Mutating a minibinder against cyclic pyranopterin monophosphate synthase

A protein surface that mixes greasy and charged groups poses a double problem: a binder has to cover the hydrocarbon while leaving each polar group either a partner or access to water. This site on cyclic pyranopterin monophosphate synthase from Salinibacter ruber is such a surface, with a partly hydrophobic helix flanked by a charged loop and a strand. The structures and effects described here all come from a structural model, so they are plausible predictions that no experiment has checked.

The target sequence is: MADPSTLTHPDPEGGVRMMDASQKSDSARTAVAAGRVHLGEEAFRRVREHDIEKGDVLTTAQIAGIMGAKQTDKLIPLCHDATINGVEVDFTFNEDEQAIDVRAFTKSFGVTGVEMEALTAVSVASLTIYDMCKSVTKDIRIGDVHLRAKTGGQSGNWKSKSEDTSPAES

The 63-residue starting binder is: ESIPKRILKEMLKEKKPDFKRILKILSENFDYPLNVKRVSDMAKNPKNDKELVKLMKIFVALI

Co-folded model of the target and the binder:
């Protein structure tokens, strides 16, 4: 027997959407994403010492990351518009890798998760670091863009296995 | 458009915007924190004024 209680009436764009809306209430949702911009010794030093001619790298990248999060639905064609209630973008100098670690935190109160917004914030902040440092070196590499954690929503909480279970070599 | 956003837009049109006050309004009304020390340090050097005004206008328009 079909499960008529879970199916909505047929229409071109979505009986399922009516059921989904009735099953998905607004809730608090968060996401954390991370990435890394490998600058090499000279560009890394110049960012740390505020010696980049184009301007202040990390201020510009922080603003750009927040802007990227807010425009994710314009950049990722099938991503639904999420109501963003807050975005944080932070940076850490990674001496060992001569890199900038980029972290973004997004939050919303709504029916859609904000994982893509966090990932987009990291990506756009990283591209901005690249752009401002490219006159110093062409060897800049953006990598390790990934979701670190999320909370809330129908799928519940999640945390990257690399945060919990990464084997230590040393 | 919220009242704080309108106020920020008008402050950014001033010949010499008060970035200390702009940052305070941002922190009190929006949850898009900027690094206050870094922005304040930029604002101390007049050579950054054009860049900082441009960045903040773009930022405020989107939030």
């Amino acid at each position: 027997m079909a499960d008529p209680s879970t199916l909505t009436h047929p229409d071109p764009e979505g009986g399922v959407r009516m059921m989904d809306a009735s099953q998905k209430s607004d809730s608090a949702r968060t996401a954390v994403a991370a990435g890394r911009v490998h600058l090499g010794e000279e560009a890394f030093r110049r960012v740390r010492e505020h010696d980049i001619e184009k301007g202040d790298v990390l201020t510009t990248a922080q603003i750009a990351g927040i802007m990227g999060a807010k425009q994710t639905d314009k950049l990722i064609p099938l991503c639904h518009d999420a109501t963003i209630n807050g975005v944080e973008v932070d940076f850490t100098f990674n001496e060992d890798e001569q890199a900038i670690d980029v972290r973004a935190f997004t939050k919303s109160f709504g029916v859609t998760g904000v994982e893509m917004e966090a990932l987009t914030a990291v990506s756009v902040a990283s591209l901005t670091i690249y752009d401002m440092c490219k006159s110093v070196t062409k060897d800049i590499r953006i990598g390790d863009v990934h979701l670190r954690a999320k909370t809330g929503g129908q799928s519940g909480n999640w945390k990257s296995k690399s945060e919990d279970t990464s084997p230590a070599e040393s | 458009e919220s009242i704080p956003k309108r106020i920020l837009k008008e402050m950014l049109k001033e010949k010499k915007p008060d970035f200390k006050r702009i940052l305070k309004i941002l922190s009190e009304n929006f949850d898009y924190p900027l690094n206050v020390k870094r922005v304040s340090d930029m604002a101390k050097n007049p050579k950054n004024d054009k860049e900082l005004v441009k960045l903040m206008k773009i930022f405020v328009a989107l939030i």

Each mutant is compared with the parent sequence, meaning the best design up to that point. Mutations are always in the binder.

The first mutant is Tyr32Phe/Arg38Glu/Glu51Asn. Binder Tyr32, in a loop, lies against target Ile66, Lys70, Gly86 and Val87, hydrogen bonding to Lys70 and the Ile84 backbone. Binder Arg38, in helix 3, touches target Asp56, Leu58 and Thr59, while binder Glu51, in helix 4, hydrogen bonds to the target's Asp56 backbone. Computed binding goes down sharply, and no reliable pose emerges. Removing the tyrosine hydroxyl and placing an acid near target Asp56 could both contribute.

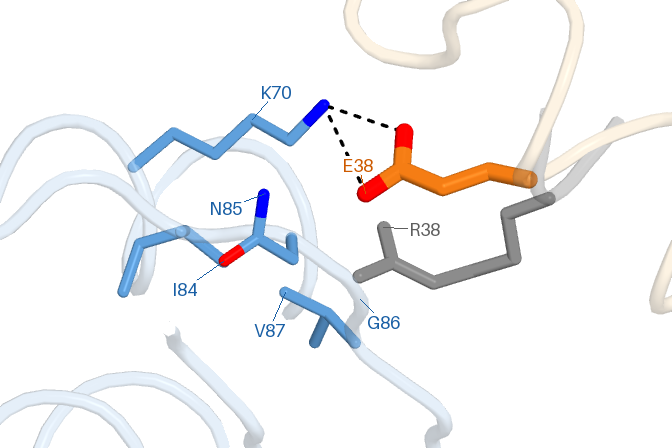
Arg38Glu is shown with the old binder overlaid on the new pose, the old side chain gray, the new one orange, and target Lys70 and Ile84 through Val87 blue. Here and below, any dashes link polar atoms that lie close in one sampled model; the text follows the consensus of the predictions, so the two can differ.

Tyr32Met/Leu34Met/Phe59Met changes the same tyrosine and two binder residues that cover the target helix: Leu34, in the loop, meets target Gln62 and Ile63, and Phe59, in helix 4, meets target Ile63 and Ile66. The calculation strongly disfavors this mutant and cannot place it with confidence. Methionine is hydrophobic but flexible, so greasiness alone may not replace the original shapes.

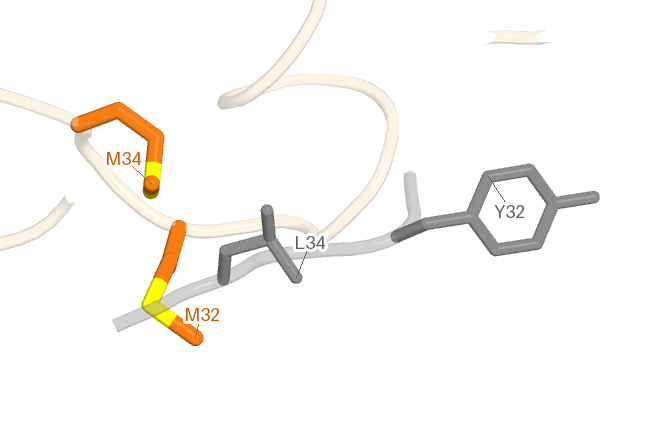
Tyr32Met and Leu34Met are shown with the old binder overlaid on the new pose and no target residue within drawing range.

In Asp31Tyr/Tyr32Ile/Met42Tyr, the tyrosine changes along with its neighbor and a helix 3 residue. Binder Asp31 touches target Gly86, forms a salt bridge with target Lys107, sits near the like-charged target Glu88, and shares a backbone hydrogen bond with target Val87. Binder Met42 rests on target Asp56 and Thr59. Predicted affinity falls.

The new Tyr31 keeps the backbone bond and touches target Asn85, but has no salt bridge. Binder Ile32 reaches only target Ile66, while binder Tyr42 adds target Gly55. Other contacts shift, including a new salt bridge from binder Lys47 to target Glu53, but the gains apparently do not repay the losses around the strand.

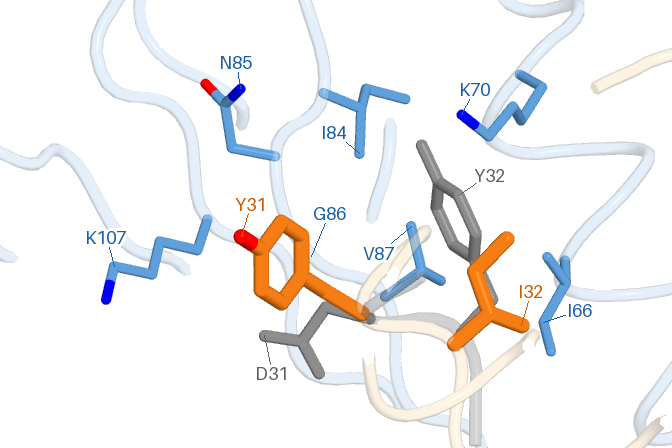
Tyr32Ile and Asp31Tyr appear with target Ile66, Lys70, Asn85, Val87 and Lys107.

Tyr32Phe/Met42Asn/Leu55Thr removes the tyrosine hydroxyl and puts small polar groups in place of binder Met42, over target Asp56 and Thr59, and binder Leu55, which touches target Thr60 from helix 4. It is predicted to weaken binding greatly. The pose is uncertain, so lost hydrogen bonding and thinner hydrophobic cover are only possible causes.

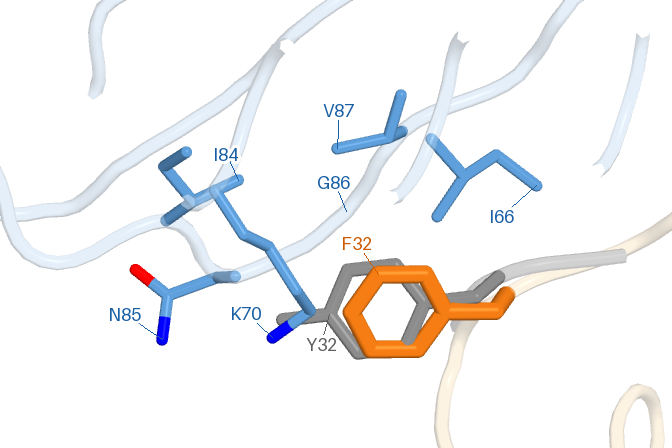
Tyr32Phe is drawn beside target Ile66, Lys70 and Ile84 through Val87.

Next comes Asn35Asp/Glu51Leu/Leu62Gln. The binder's loop residue Asn35 hydrogen bonds through its backbone to target Gln62, its Glu51 bonds to the target's Asp56 backbone, and its Leu62, in helix 4, lies against target Met67 and Gln71. Predicted affinity falls steeply.

Binder Asp35 keeps the backbone bond, Leu51 merely touches target Gly55, and binder Gln62 still meets target Met67 while hydrogen bonding to target Gln71. That new bond may be poor compensation for losing one at the target loop and setting a polar amide against methionine, although the contacts do not clearly explain so large a drop.

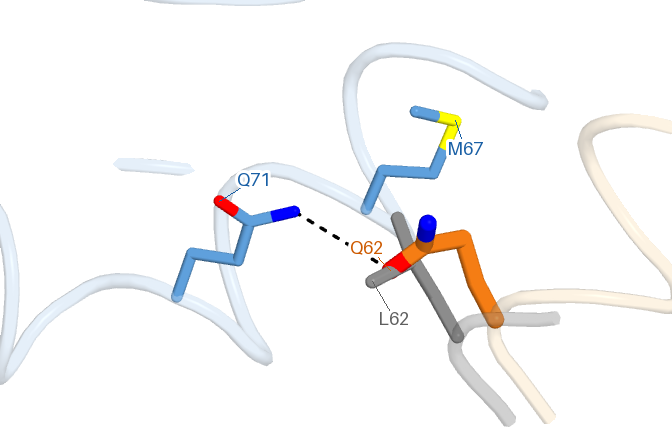
Leu62Gln is shown with target Met67 and Gln71.

Asp31Leu/Leu34Ser/Met56Val replaces the acid paired with target Lys107, the leucine on target Gln62 and Ile63, and a helix 4 methionine with no lasting target contact. The set is predicted to be very harmful, and yields no dependable pose. Losing a charge pair and a hydrophobic contact from one binder loop is a plausible reason.

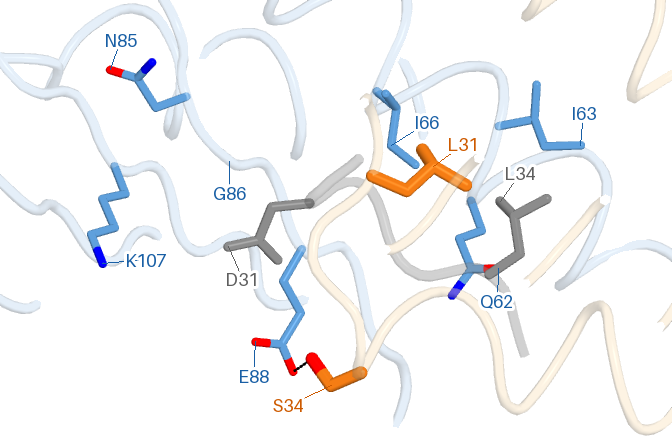
Asp31Leu and Leu34Ser appear with target Gln62, Ile63, Ile66, Glu88 and Lys107.

Tyr32Thr/Phe59Met/Leu62Thr alters side chains that together cover target Ile63, Ile66, Met67, Lys70 and Gln71. Computed binding goes far down, and the binder's position is unresolved. The smaller replacements probably leave too much of the target helix uncovered.

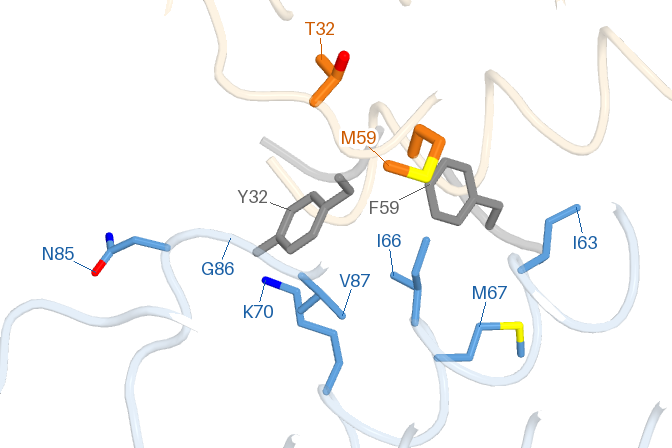
Tyr32Thr and Phe59Met are drawn with target Ile63, Ile66, Met67, Lys70 and Val87.

Tyr32Gln/Leu34Thr/Phe59Leu revisits the binder residues gathered around target Ile63 and Ile66. It is heavily disfavored by the calculation, with no trustworthy contacts to inspect. Polar replacements in the loop may suit those isoleucines poorly, but no single mutation can be blamed.

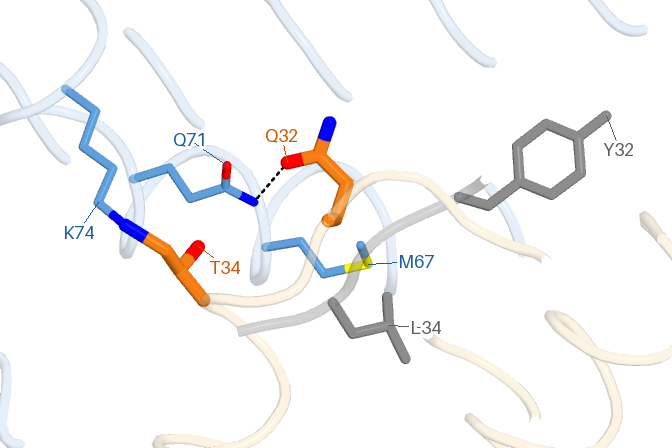
Tyr32Gln and Leu34Thr appear with target Met67, Gln71 and Lys74, the old binder overlaid on the new pose.

Tyr32Leu/Arg38His/Val39Gln changes the tyrosine by target Lys70, the arginine by target Asp56, Leu58 and Thr59, and a helix 3 valine that only grazes target Thr59. This is predicted to weaken binding severely, and the model settles on no clear arrangement. Leucine cannot supply the tyrosine's side-chain hydrogen bonds, which may be part of the cost. The starting binder remains the parent sequence.

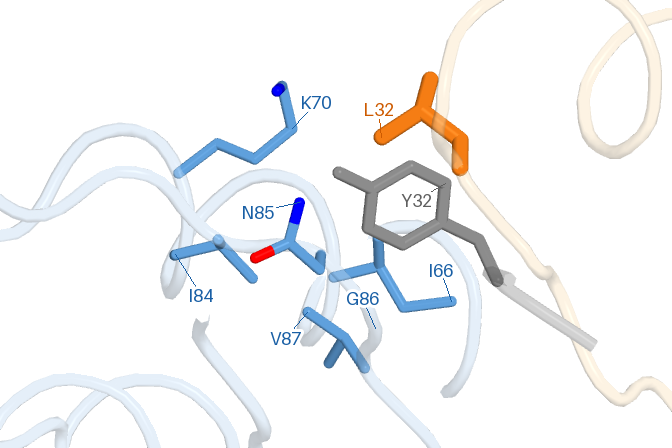
Tyr32Leu is shown beside target Ile66, Lys70 and Ile84 through Val87.

In Ser40Thr/Asn48Arg/Glu51Gln, only binder Glu51 has a steady contact beforehand, its bond to the target's Asp56 backbone. Binder Ser40 sits in helix 3 and Asn48 in the following loop. Predicted affinity rises, and all three mutations enter the parent sequence.

The new Arg48 hydrogen bonds to the backbone of target Ile52 and Glu53 and lies against target Gly55, while binder Gln51 bonds to the target's Lys54 backbone. Binder Thr40 stays out of contact, and binder Arg38 lets go of target Asp56 and Thr59. The gain probably comes from the target loop: arginine offers long-reaching donors for backbone carbonyls, and glutamine removes a negative charge near target Glu53 and Asp56.

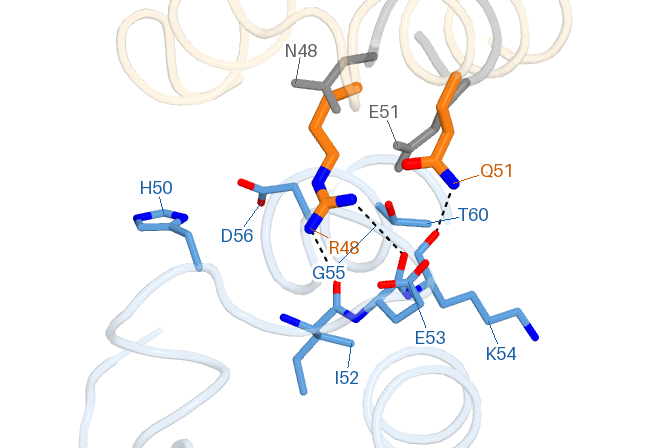
Glu51Gln and Asn48Arg are drawn with target Ile52 through Asp56.

Asp31Gly/Asp41Asn/Ile58Met removes the side chain paired with target Lys107, neutralizes a helix 3 acid outside the interface, and swaps the helix 4 isoleucine that touches target Met67. Computed binding goes down greatly, leaving no credible pose. The lost salt bridge or a looser loop might matter in this background, but there are no contacts to settle it.

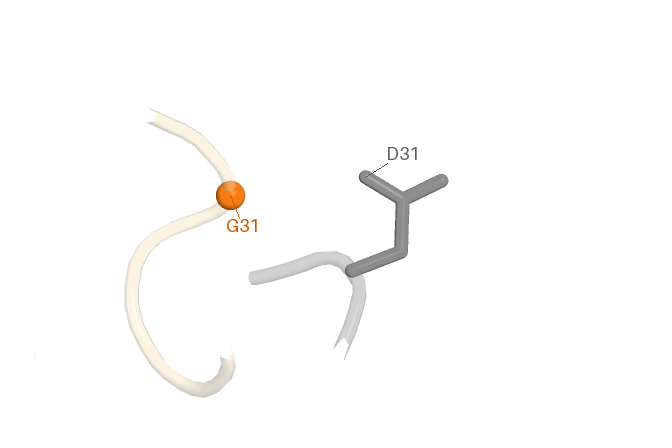
Asp31Gly is shown with the old binder overlaid on the new pose and no target residue near enough to draw.

Asn35Thr/Arg48Asn/Gln51Thr changes the residue whose backbone bonds to target Gln62, and both residues that bond to the backbone of target Ile52 through Lys54. The calculation strongly disfavors it, and its placement is unreliable. The shorter side chains at binder positions 48 and 51 presumably cannot reach the target loop as well.

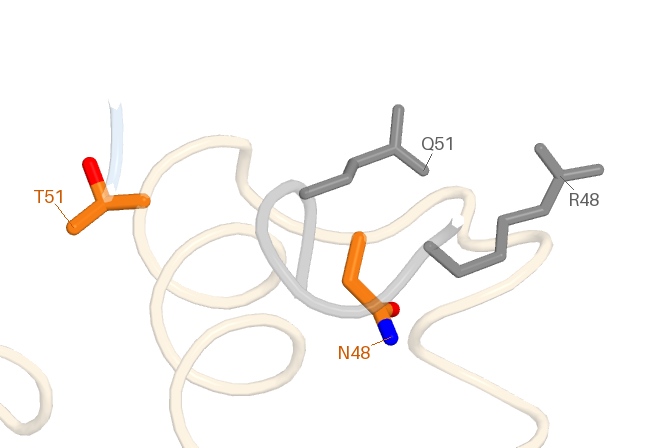
Arg48Asn and Gln51Thr are shown with the old binder overlaid on the new pose and no target residue within drawing range.

Asp31Ile/Asn35Gln/Arg38Ile replaces the binder's partners for target Lys107, Gln62 and Leu58, respectively. Predicted affinity falls a long way, and no pose is well supported. Exchanging two charged residues for branched hydrocarbons may suit the polar margins of the site poorly.

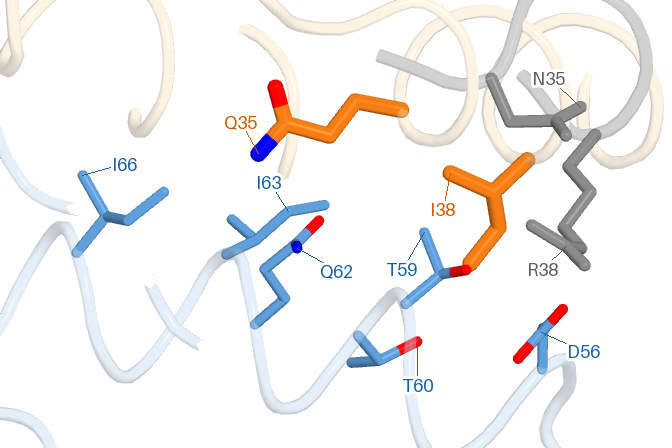
Arg38Ile and Asn35Gln appear with target Asp56, Thr59, Gln62 and Ile63, the old binder overlaid on the new pose.

Asp41Asn/Ile58Met/Phe59Leu changes the noncontacting helix 3 acid, the isoleucine on target Met67, and the phenylalanine on target Ile63 and Ile66. It is predicted to strengthen binding and becomes the parent sequence.

Binder Met58 still touches target Met67, and Leu59 now meets target Ile66 and Met67. Binder Asn41 makes no steady contact, and binder Tyr32 loses its bond to the target's Ile84 backbone. A better hydrophobic fit around target Met67 seems to outweigh that loss. Each of these mutations appeared earlier in a strongly disfavored mutant, so a group's outcome is no verdict on its members.

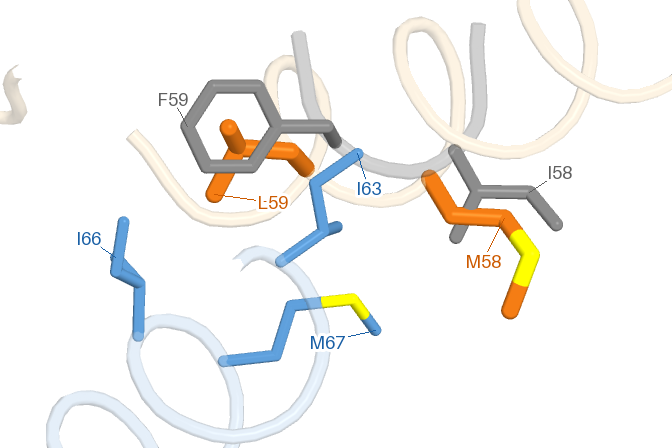
Phe59Leu and Ile58Met are drawn with target Ile63, Ile66 and Met67.

Ile3Glu/Ile7Glu/Asp31Gly puts acids in place of two helix 1 isoleucines with no steady target contact, and removes the acid near target Lys107 and Glu88. Computed binding goes up, and all three mutations are kept.

Binder Gly31 retains only the backbone bond to target Val87, so the salt bridge is dispensable here. Relief of repulsion from target Glu88 may help, as may the more polar helix 1. The contacts do not explain why Asp31Gly fares so differently here than in its earlier combination, which lacked binder Leu59 and the two glutamates.

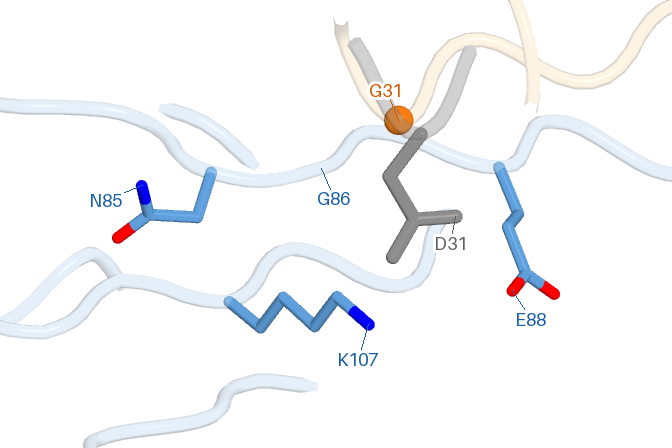
Asp31Gly is shown with target Asn85, Gly86, Glu88 and Lys107.

This mutant is the best design overall, with a confidently modelled interface and predicted binding far stronger than at the start. It carries Ile3Glu/Ile7Glu/Asp31Gly/Ser40Thr/Asp41Asn/Asn48Arg/Glu51Gln/Ile58Met/Phe59Leu.

Its sequence is: ESEPKRELKEMLKEKKPDFKRILKILSENFGYPLNVKRVTNMAKNPKRDKQLVKLMKMLVALI

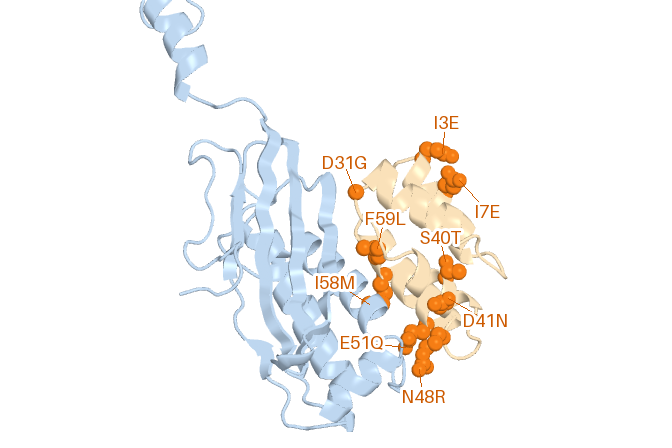
The whole final complex shows the target in pale blue and the binder in pale orange, with side chains that differ from the start as orange spheres.

The predictions favor a binder with a hydrophobic center and hydrogen bonds on either side. Binder Leu34, Leu55, Met58, Leu59 and Leu62 cover the target helix around Ile63, Ile66 and Met67, with binder Met42 over target Thr59. Toward the strand, they favor a backbone bond from binder position 31 to target Val87, for which glycine can suffice, and a tyrosine at 32 that packs against target Ile66 and bonds to target Lys70. At the target loop, they favor long hydrogen-bond donors such as binder Arg48 and Gln51.

They disfavor combinations that replace binder Tyr32, shorten those donors, or put polar side chains at binder positions 34, 55 or 62. Because every mutant changes several residues, each of these preferences is an inference from groups of mutations.